Reshaping a nanobody interface against a DUF2288 protein

The surface this nanobody covers belongs to a DUF2288 domain-containing protein from Pseudomonadota. One helical stretch offers mostly nonpolar side chains, a second is rich in charged and polar ones, and a little strand and loop complete the site. Every structure and binding outcome here comes from prediction, and none from measurement.

Target sequence: MSSGLNNTEDKKSEVSHHKLNLETSKTPWRELLPFFAKGTVIYVSSNLDLIDVAHQLSIDNEEKIKEWMKKKYVEKVSDELAKAWHKNNMIVWAVVIKPWILVQPTNNRP

Starting nanobody: QVQLQESGGGLVQAGGSLRLSCAASGNISGLDFMGWYRQAPGKEREFVAAIDDDGYAFYADSVKGRFTISRDNAKNTVYLQMNSLKPEDTAVYYCASGGLDYWGQGTQVTVSS

The predicted pose of the binder on its target:
């Protein structure tokens, strides 16, 4: 009678992943500029699944996050990219993992 | 490699005005955003205002309508016009740029009641 307990970690992971997917939104980049100015907006390369990155950050998987940062797949949004996104009125996928906001480019073009 | 130098701080009565300047020098290519931050004693540093090299400015809610940021690209200088100052604006004001990699030494603004 312990099968439910054996699946608790898997269910938490699935619910957390599902919750993150529901909390991900298309957001105009210009609305995020004050957060970018605080240094709390994190770029996620299109090579990665934004929800997977958000999940690993939420569980503090430091090793995985460091790996992605070394490859430049996860990094603070640069001034150059922020300006380009601002000028093009970009809409980004955004998910909040306090204090961070993770963003990923969309295929939407102004 | 980038040096930021603030000036213009001082003591002012509530309701008064001050204008801060931040001059950038050194390897300043790629400084697309410059901004002002402040830190009051015992508090965390907070964002005040920022401006890009095309003149697009944005502000913290606490200063909207009272502070104006502007930029002179020919001088690589950013200004913060602070009007209607309140004692709550008392802080050391810092200029920052380059993804927050470069910071000035700060200039004290003290607003007396």
């Amino acid at each position: 009678m312990s099968s439910g307990l054996n699946n608790t970690e898997d269910k938490k992971s699935e619910v957390s992943h599902h919750k993150l997917n529901l909390e991900t939104s298309k957001t105009p980049w210009r609305e995020l500029l004050p957060f970018f100015a605080k240094g709390t907006v994190i770029y996620v390369s299109s090579n990665l699944d934004l929800i997977d990155v958000a999940h690993q950050l939420s569980i503090d998987n430091e090793e995985k996050i460091k790996e992605w940062m070394k490859k430049k797949y996860v990094e603070k949004v640069s001034d150059e990219l922020a300006k380009a996104w601002h000028k093009n009125n970009m809409i980004v996928w955004a998910v909040v993992i306090k204090p961070w906001i993770l963003v990923q480019p969309t295929n939407n073009r102004p | 490699q980038v040096q930021l130098q603030e000036s213009g701080g001082g003591l002012v009565q509530a309701g008064g005005s001050l204008r801060l300047s931040c001059a950038a020098s050194g390897n300043i290519s790629g400084l697309d955003f410059m901004g002002w931050y402040r830190q009051a004693p015992g508090k965390e540093r907070e964002f005040v205002a920022a401006i890009d090299d095309d003149g697009y400015a944005f502000y913290a809610d606490s200063v909207k309508g009272r502070f104006t940021i502007s930029r002179d690209n020919a001088k690589n200088t950013v200004y913060l016009q602070m009007n209607s100052l309140k004692p709550e604006d008392t802080a050391v004001y810092y200029c920052a740029s380059g993804g927050l990699d470069y910071w000035g030494q700060g200039t004290q603004v003290t607003v007396s009641s």

Residues are numbered sequentially along each chain, without an antibody numbering scheme. At the start, binder F33 in CDR1 rests on target F36, A82 and K83. In the binder's CDR2, Y56 and F58 share target L33, while D53 and D54 form salt bridges with target K83 and K87, respectively. Framework residues Y37 and F47 meet target A37. Each trial mutates the baseline, meaning the best design so far.

1. With G99K and L100F in CDR3, predicted affinity falls sharply. In the baseline, the backbone of binder G99 hydrogen-bonds to target D79, and binder L100 only grazes target A37, K38 and G39. A lysine near an aspartate might seem attractive, but the variant has no reliable pose in which to check that pairing.

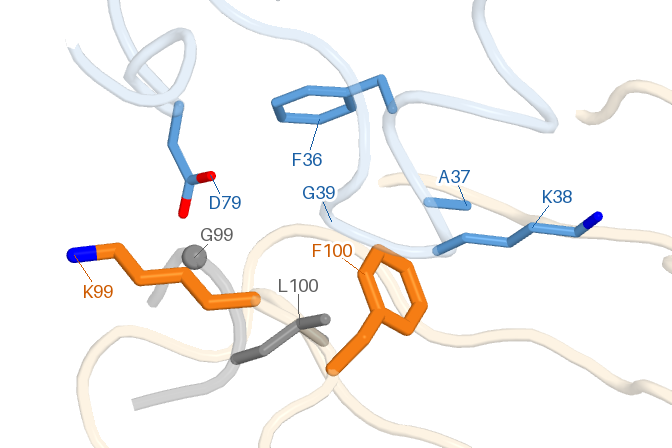
G99K and L100F near target F36, A37, K38, G39 and D79, with old side chains gray, new ones orange and target residues blue. Only one of the repeated predictions is pictured each time, with dashes for its possible hydrogen bonds; the text counts only contacts that most of the models share.

2. F58M with L100E makes predicted affinity fall steeply. Binder F58 originally covers target L33, P34 and A37. Methionine replaces its rigid ring with a flexible chain, while glutamate adds charge at a marginal contact. Either could be costly, but the variant cannot be placed with confidence.

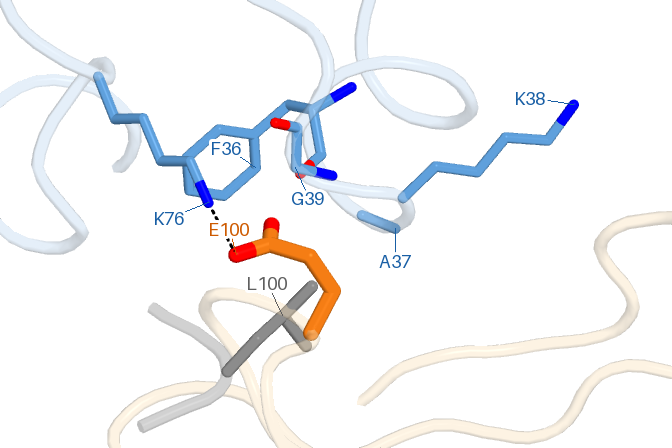
L100E beside target F36, A37, K38, G39 and K76.

3. Y56A and G98F together bring a large fall in predicted affinity. Alanine removes the ring that lies against target L33 and H86, and phenylalanine adds bulk where binder G98 just reaches target D79. Lost packing and a crowded loop are both plausible, though no dependable pose distinguishes them.

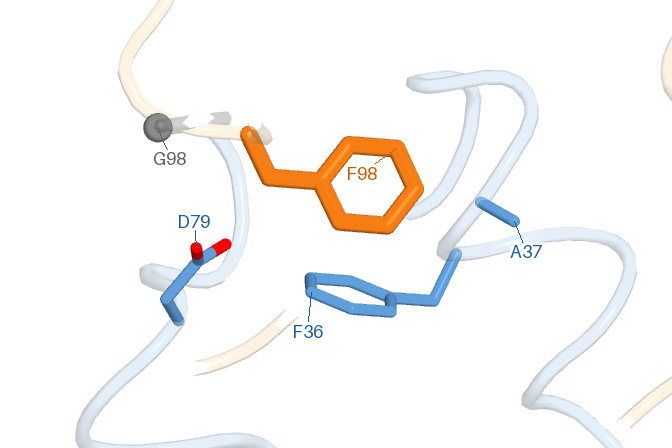
G98F near target F36, A37 and D79, with the variant laid onto the baseline pose.

4. The trial pairs F58W with G98N, and predicted affinity falls far below the baseline. Tryptophan may be too large for the spot on target L33, P34 and A37, or CDR3 may need the flexibility of glycine at 98. The binding geometry is uncertain, and the starting design remains the baseline.

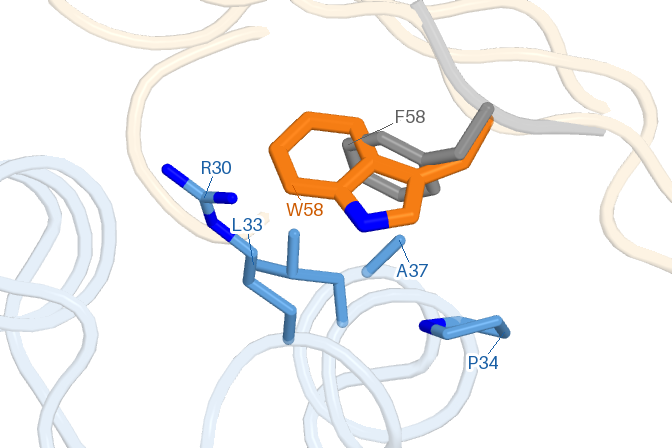
F58W near target R30, L33, P34 and A37, with the variant superimposed on the baseline pose.

5. With D32Y and L100G, predicted affinity rises. Binder D32 contacts only target K83, whereas the tyrosine spreads across target D79, E80 and K83 and hydrogen-bonds through its backbone to D79. An aromatic ring can lie along the carbon portions of charged side chains, which may explain the fit. Glycine at 100 gives up only glancing contacts. Elsewhere, binder F33 gains a backbone hydrogen bond to target D79 as binder G99 loses its own. Binder D52 gains a salt bridge to target K83, while binder D54 loses its bridge to target K87. The contacts point toward the tyrosine, but removing the leucine may also help. Both mutations enter the baseline.

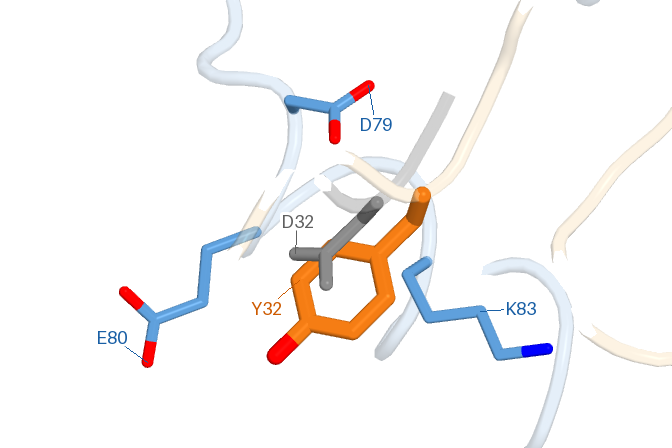
D32Y with target D79, E80 and K83.

6. F58I and G99T cause predicted affinity to fall sharply. Isoleucine still touches target L33 and P34, as the phenylalanine does. Threonine turns the faint contacts of glycine into packing against target F36 and a backbone hydrogen bond to target K76. However, binder F33 loses its bond to target D79 and its contact with target A82, so disturbance of CDR1 may outweigh the local gains.

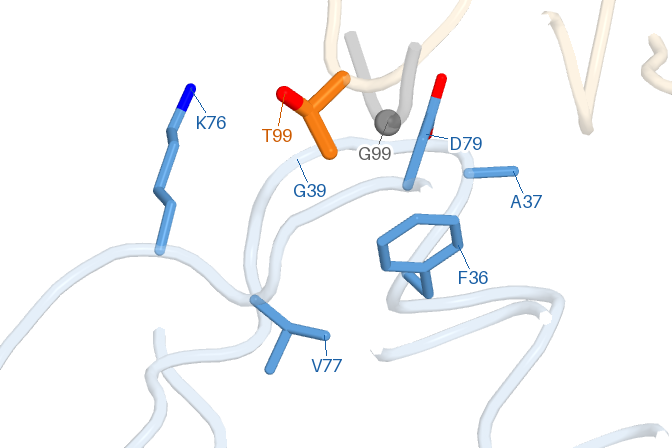
G99T among target F36, G39, K76, V77 and D79.

7. When D54T is combined with G99Y, predicted affinity falls a long way. Threonine cannot keep the salt bridge that binder D54 now makes with target K83. Tyrosine puts a large ring where glycine skims target F36, G39 and D79. With no trustworthy pose, lost charge pairing and crowding remain conjectures.

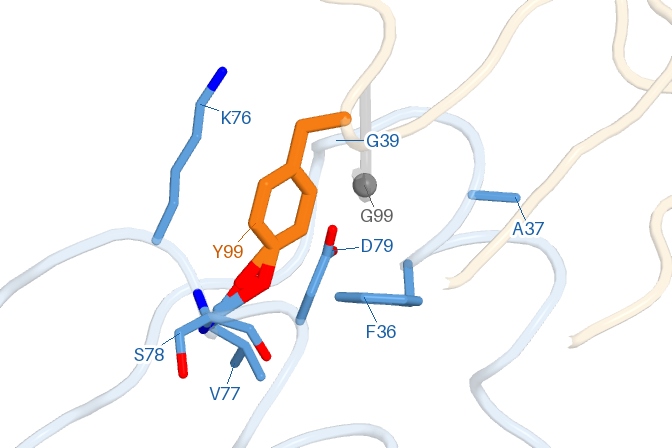
G99Y beside target F36, G39 and K76 through D79.

8. D54E and F58L produce a steep fall in predicted affinity. Glutamate keeps the negative charge, yet the salt bridge to target K83 dwindles to a slight touch. Leucine retains target P34 but loses target L33. The pose shifts, and binder Y32 and F33 lose their backbone hydrogen bonds to target D79. Even chemically conservative mutations can alter the geometry of an interface.

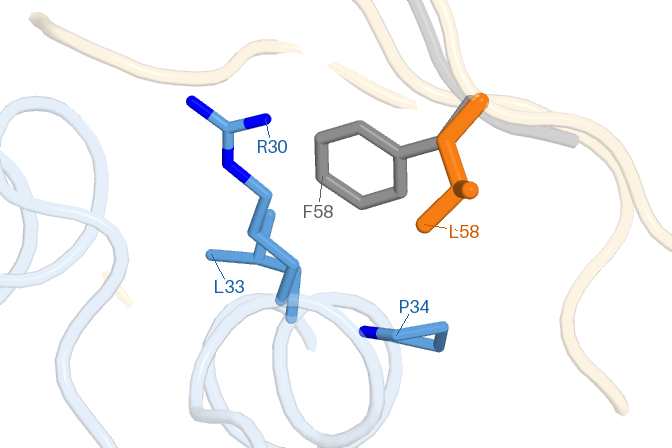
F58L with target R30, L33 and P34.

9. With F33Y and G99F, predicted affinity falls heavily. Binder F33 is surrounded by target L33, F36, A82, K83 and H86, where an added hydroxyl may lack room or a partner. A ring at binder position 99 could also be responsible. The model settles on no convincing arrangement, leaving the cause open.

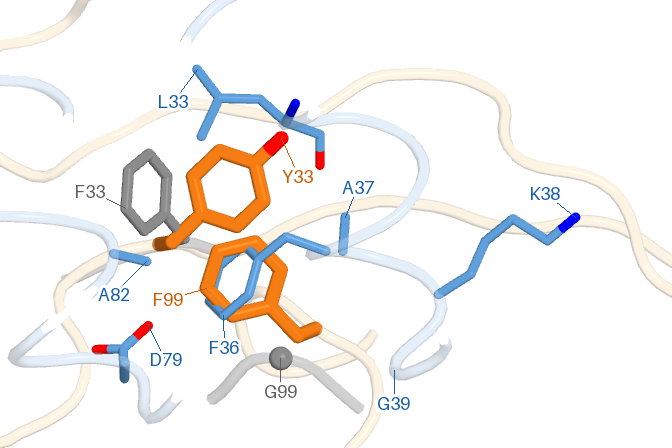
F33Y and G99F near target L33, F36, G39, D79 and A82, with the variant laid onto the baseline pose.

10. The mutations are D52L and G99Q, and predicted affinity rises. Binder D52 has a salt bridge to target K83 and a hydrogen bond to target H86, which leucine exchanges for packing against the histidine. Where glycine makes little contact, glutamine lies against target F36, G39 and K76 and hydrogen-bonds to target D79 and the backbone of target V77. Its flexible stem and neutral amide appear to suit this partly polar patch. Binder Y32 also moves onto target F36 and A82, giving up its backbone bond to target D79. The separate contributions of the mutations are unknown, and both join Y32 and G100 in the baseline.

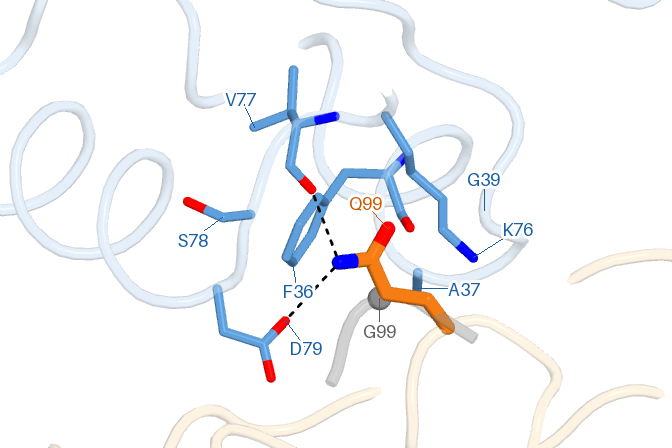
G99Q among target F36, G39 and K76 through D79.

11. After L52G and Q99S, predicted affinity falls. Glycine loses the contact with target H86. Serine touches only target D79 and makes none of the hydrogen bonds of glutamine, suggesting that polarity needs enough reach to be useful here. The pose shifts and binder F33 finds new contacts, apparently without making up the loss.

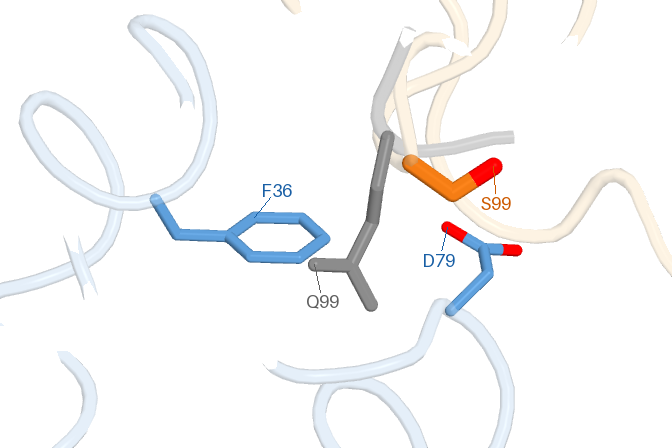
Q99S near target F36 and D79, with the baseline binder laid onto the new pose.

12. D54S with Y56A leads to a large fall in predicted affinity. In the baseline, binder D54 hydrogen-bonds to target H86, and binder Y56 spans target R30, L33 and H86. Neither smaller replacement keeps a steady contact. CDR2 probably loses much of its hold on both helical stretches.

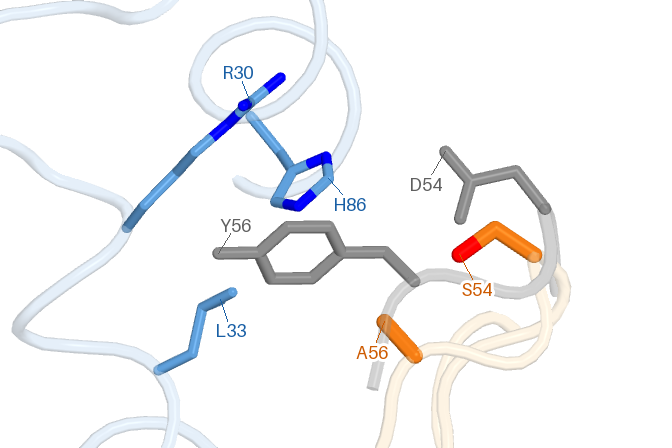
Y56A and D54S with target R30, L33 and H86.

13. With L52T and Y56F, predicted affinity falls sharply. Threonine loses the packing of leucine against target H86. Phenylalanine keeps target L33 and H86 but no longer reaches target R30. The tyrosine hydroxyl, the nonpolar reach of leucine, or both may matter more than these modest contact changes suggest.

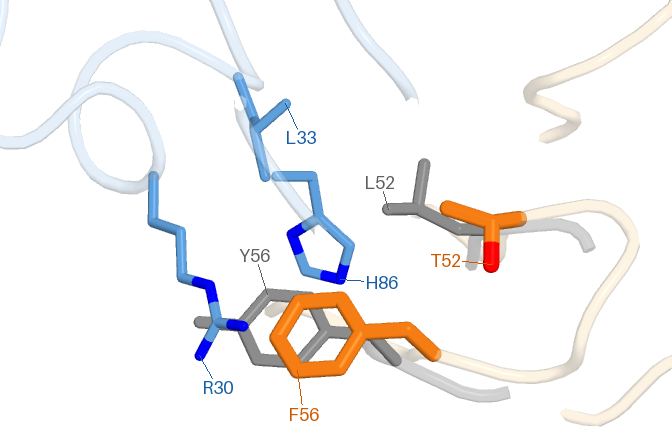
Y56F and L52T with target R30, L33 and H86.

14. Y32R and Y56D make predicted affinity fall steeply. Arginine forms a salt bridge with target E80 but leaves target F36 and A82. Aspartate pairs with target K87 but abandons target R30, L33 and H86, and binder D54 loses its hydrogen bond to that histidine. Charged groups must shed water to pair, so the new bridges probably repay little of the lost aromatic packing.

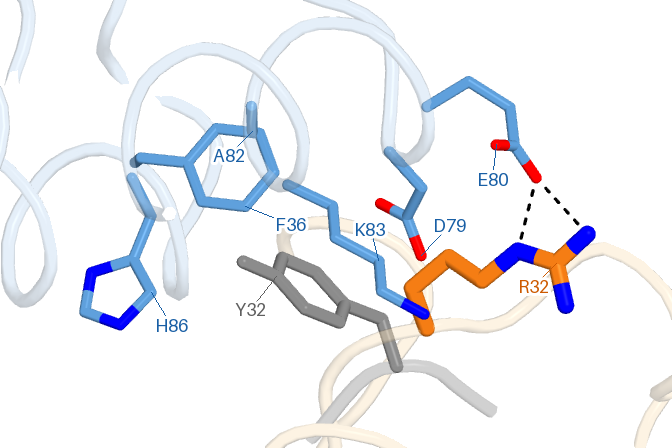
Y32R near target F36, D79, E80, A82 and K83.

15. Under Y32D and F33L, predicted affinity falls far short of the baseline. Aspartate makes a salt bridge with target K83 but gives up target F36, D79 and A82. Leucine keeps the partners of binder F33, target F36 and A37, though with a smaller side chain. The result again suggests that broad ring contacts are worth more here than an added charge pair.

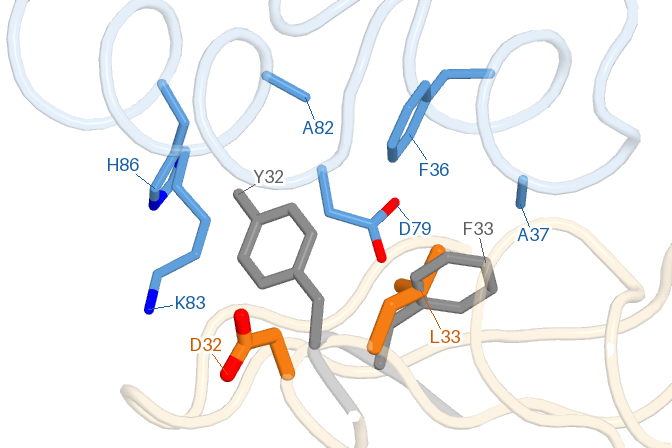
Y32D and F33L beside target F36, A37, D79, A82 and K83.

16. The trial combines Y56D with Q99D, and predicted affinity falls heavily. One mutation removes the ring lying on target R30, L33 and H86. The other replaces an amide bonded to target D79 with a shorter, negative group that may repel it. No reliable pose is available to confirm either explanation.

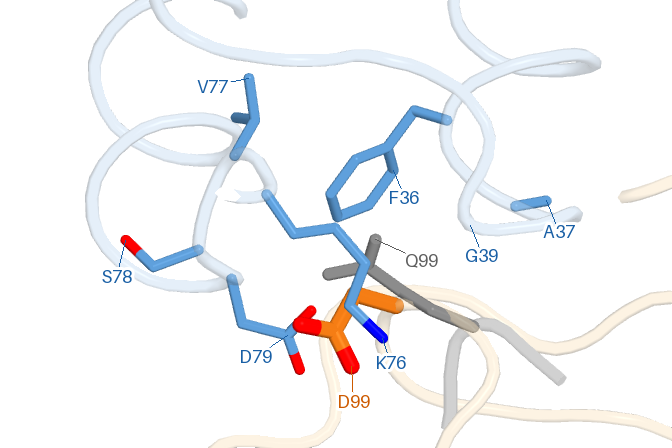
Q99D near target F36, G39 and K76 through D79.

17. L52D and Q99T bring a sharp fall in predicted affinity. Aspartate trades the packing of leucine for its earlier salt bridge to target K83 and hydrogen bond to target H86. Threonine contacts target F36, S78 and D79 and makes a backbone hydrogen bond to target K76, but lacks the bonds of glutamine to target V77 and D79. Its shorter reach may be the cost, although the loss of leucine could matter too.

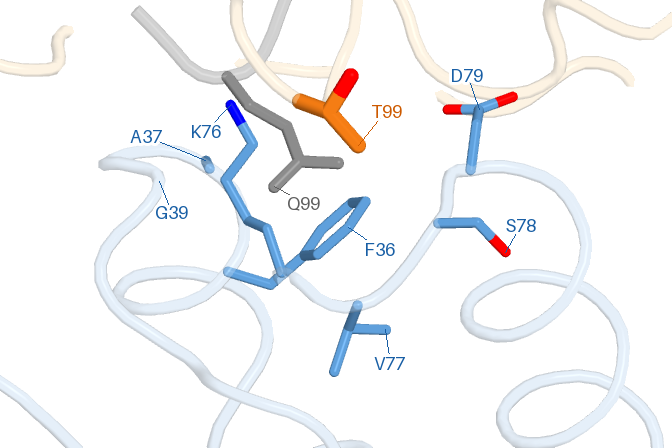
Q99T among target F36, G39 and K76 through D79.

The best design overall comes from trial 10 and carries D32Y, D52L, G99Q and L100G. Its predicted affinity is far above that of the starting nanobody, and its interface is modelled with moderate confidence.

Final nanobody: QVQLQESGGGLVQAGGSLRLSCAASGNISGLYFMGWYRQAPGKEREFVAAILDDGYAFYADSVKGRFTISRDNAKNTVYLQMNSLKPEDTAVYYCASGQGDYWGQGTQVTVSS

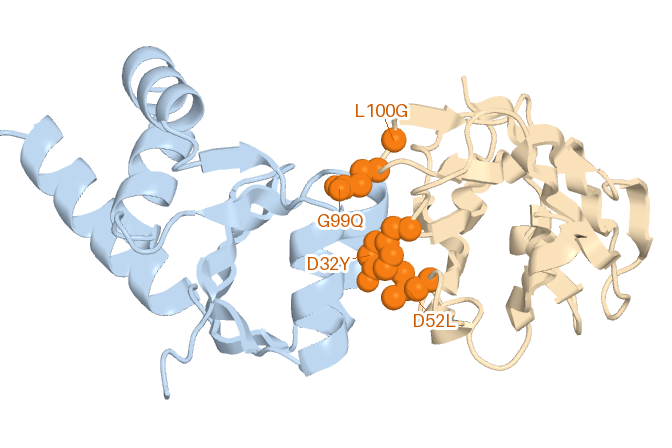
The whole final complex, with the target pale blue, the binder pale orange and side chains that differ from the start shown as orange spheres.

Because every trial pairs mutations, what this target wants at any single position is an inference. The predictions favor aromatic cover of its helices: binder Y32 across target F36, D79, A82 and K83, binder F33 on target F36 and A37, binder Y56 across target R30, L33 and H86, and binder F58 on target L33 and P34. Around these rings, they favor a nonpolar leucine at binder position 52 against target H86, and a long, neutral glutamine at 99 reaching target V77 and D79, with glycine on either side. Binder D53 and D54 supply polar contacts to target K83 and H86, respectively, while the unmutated framework residues Y37 and F47 meet target K38 and P34.

The predictions disfavor designs that shrink or enlarge the interface rings, trade them for salt bridges, replace binder D54, or put a short, charged or aromatic side chain in place of binder Q99. Despite the charges on this surface, predicted affinity is highest with broad packing supported by well-placed hydrogen bonds.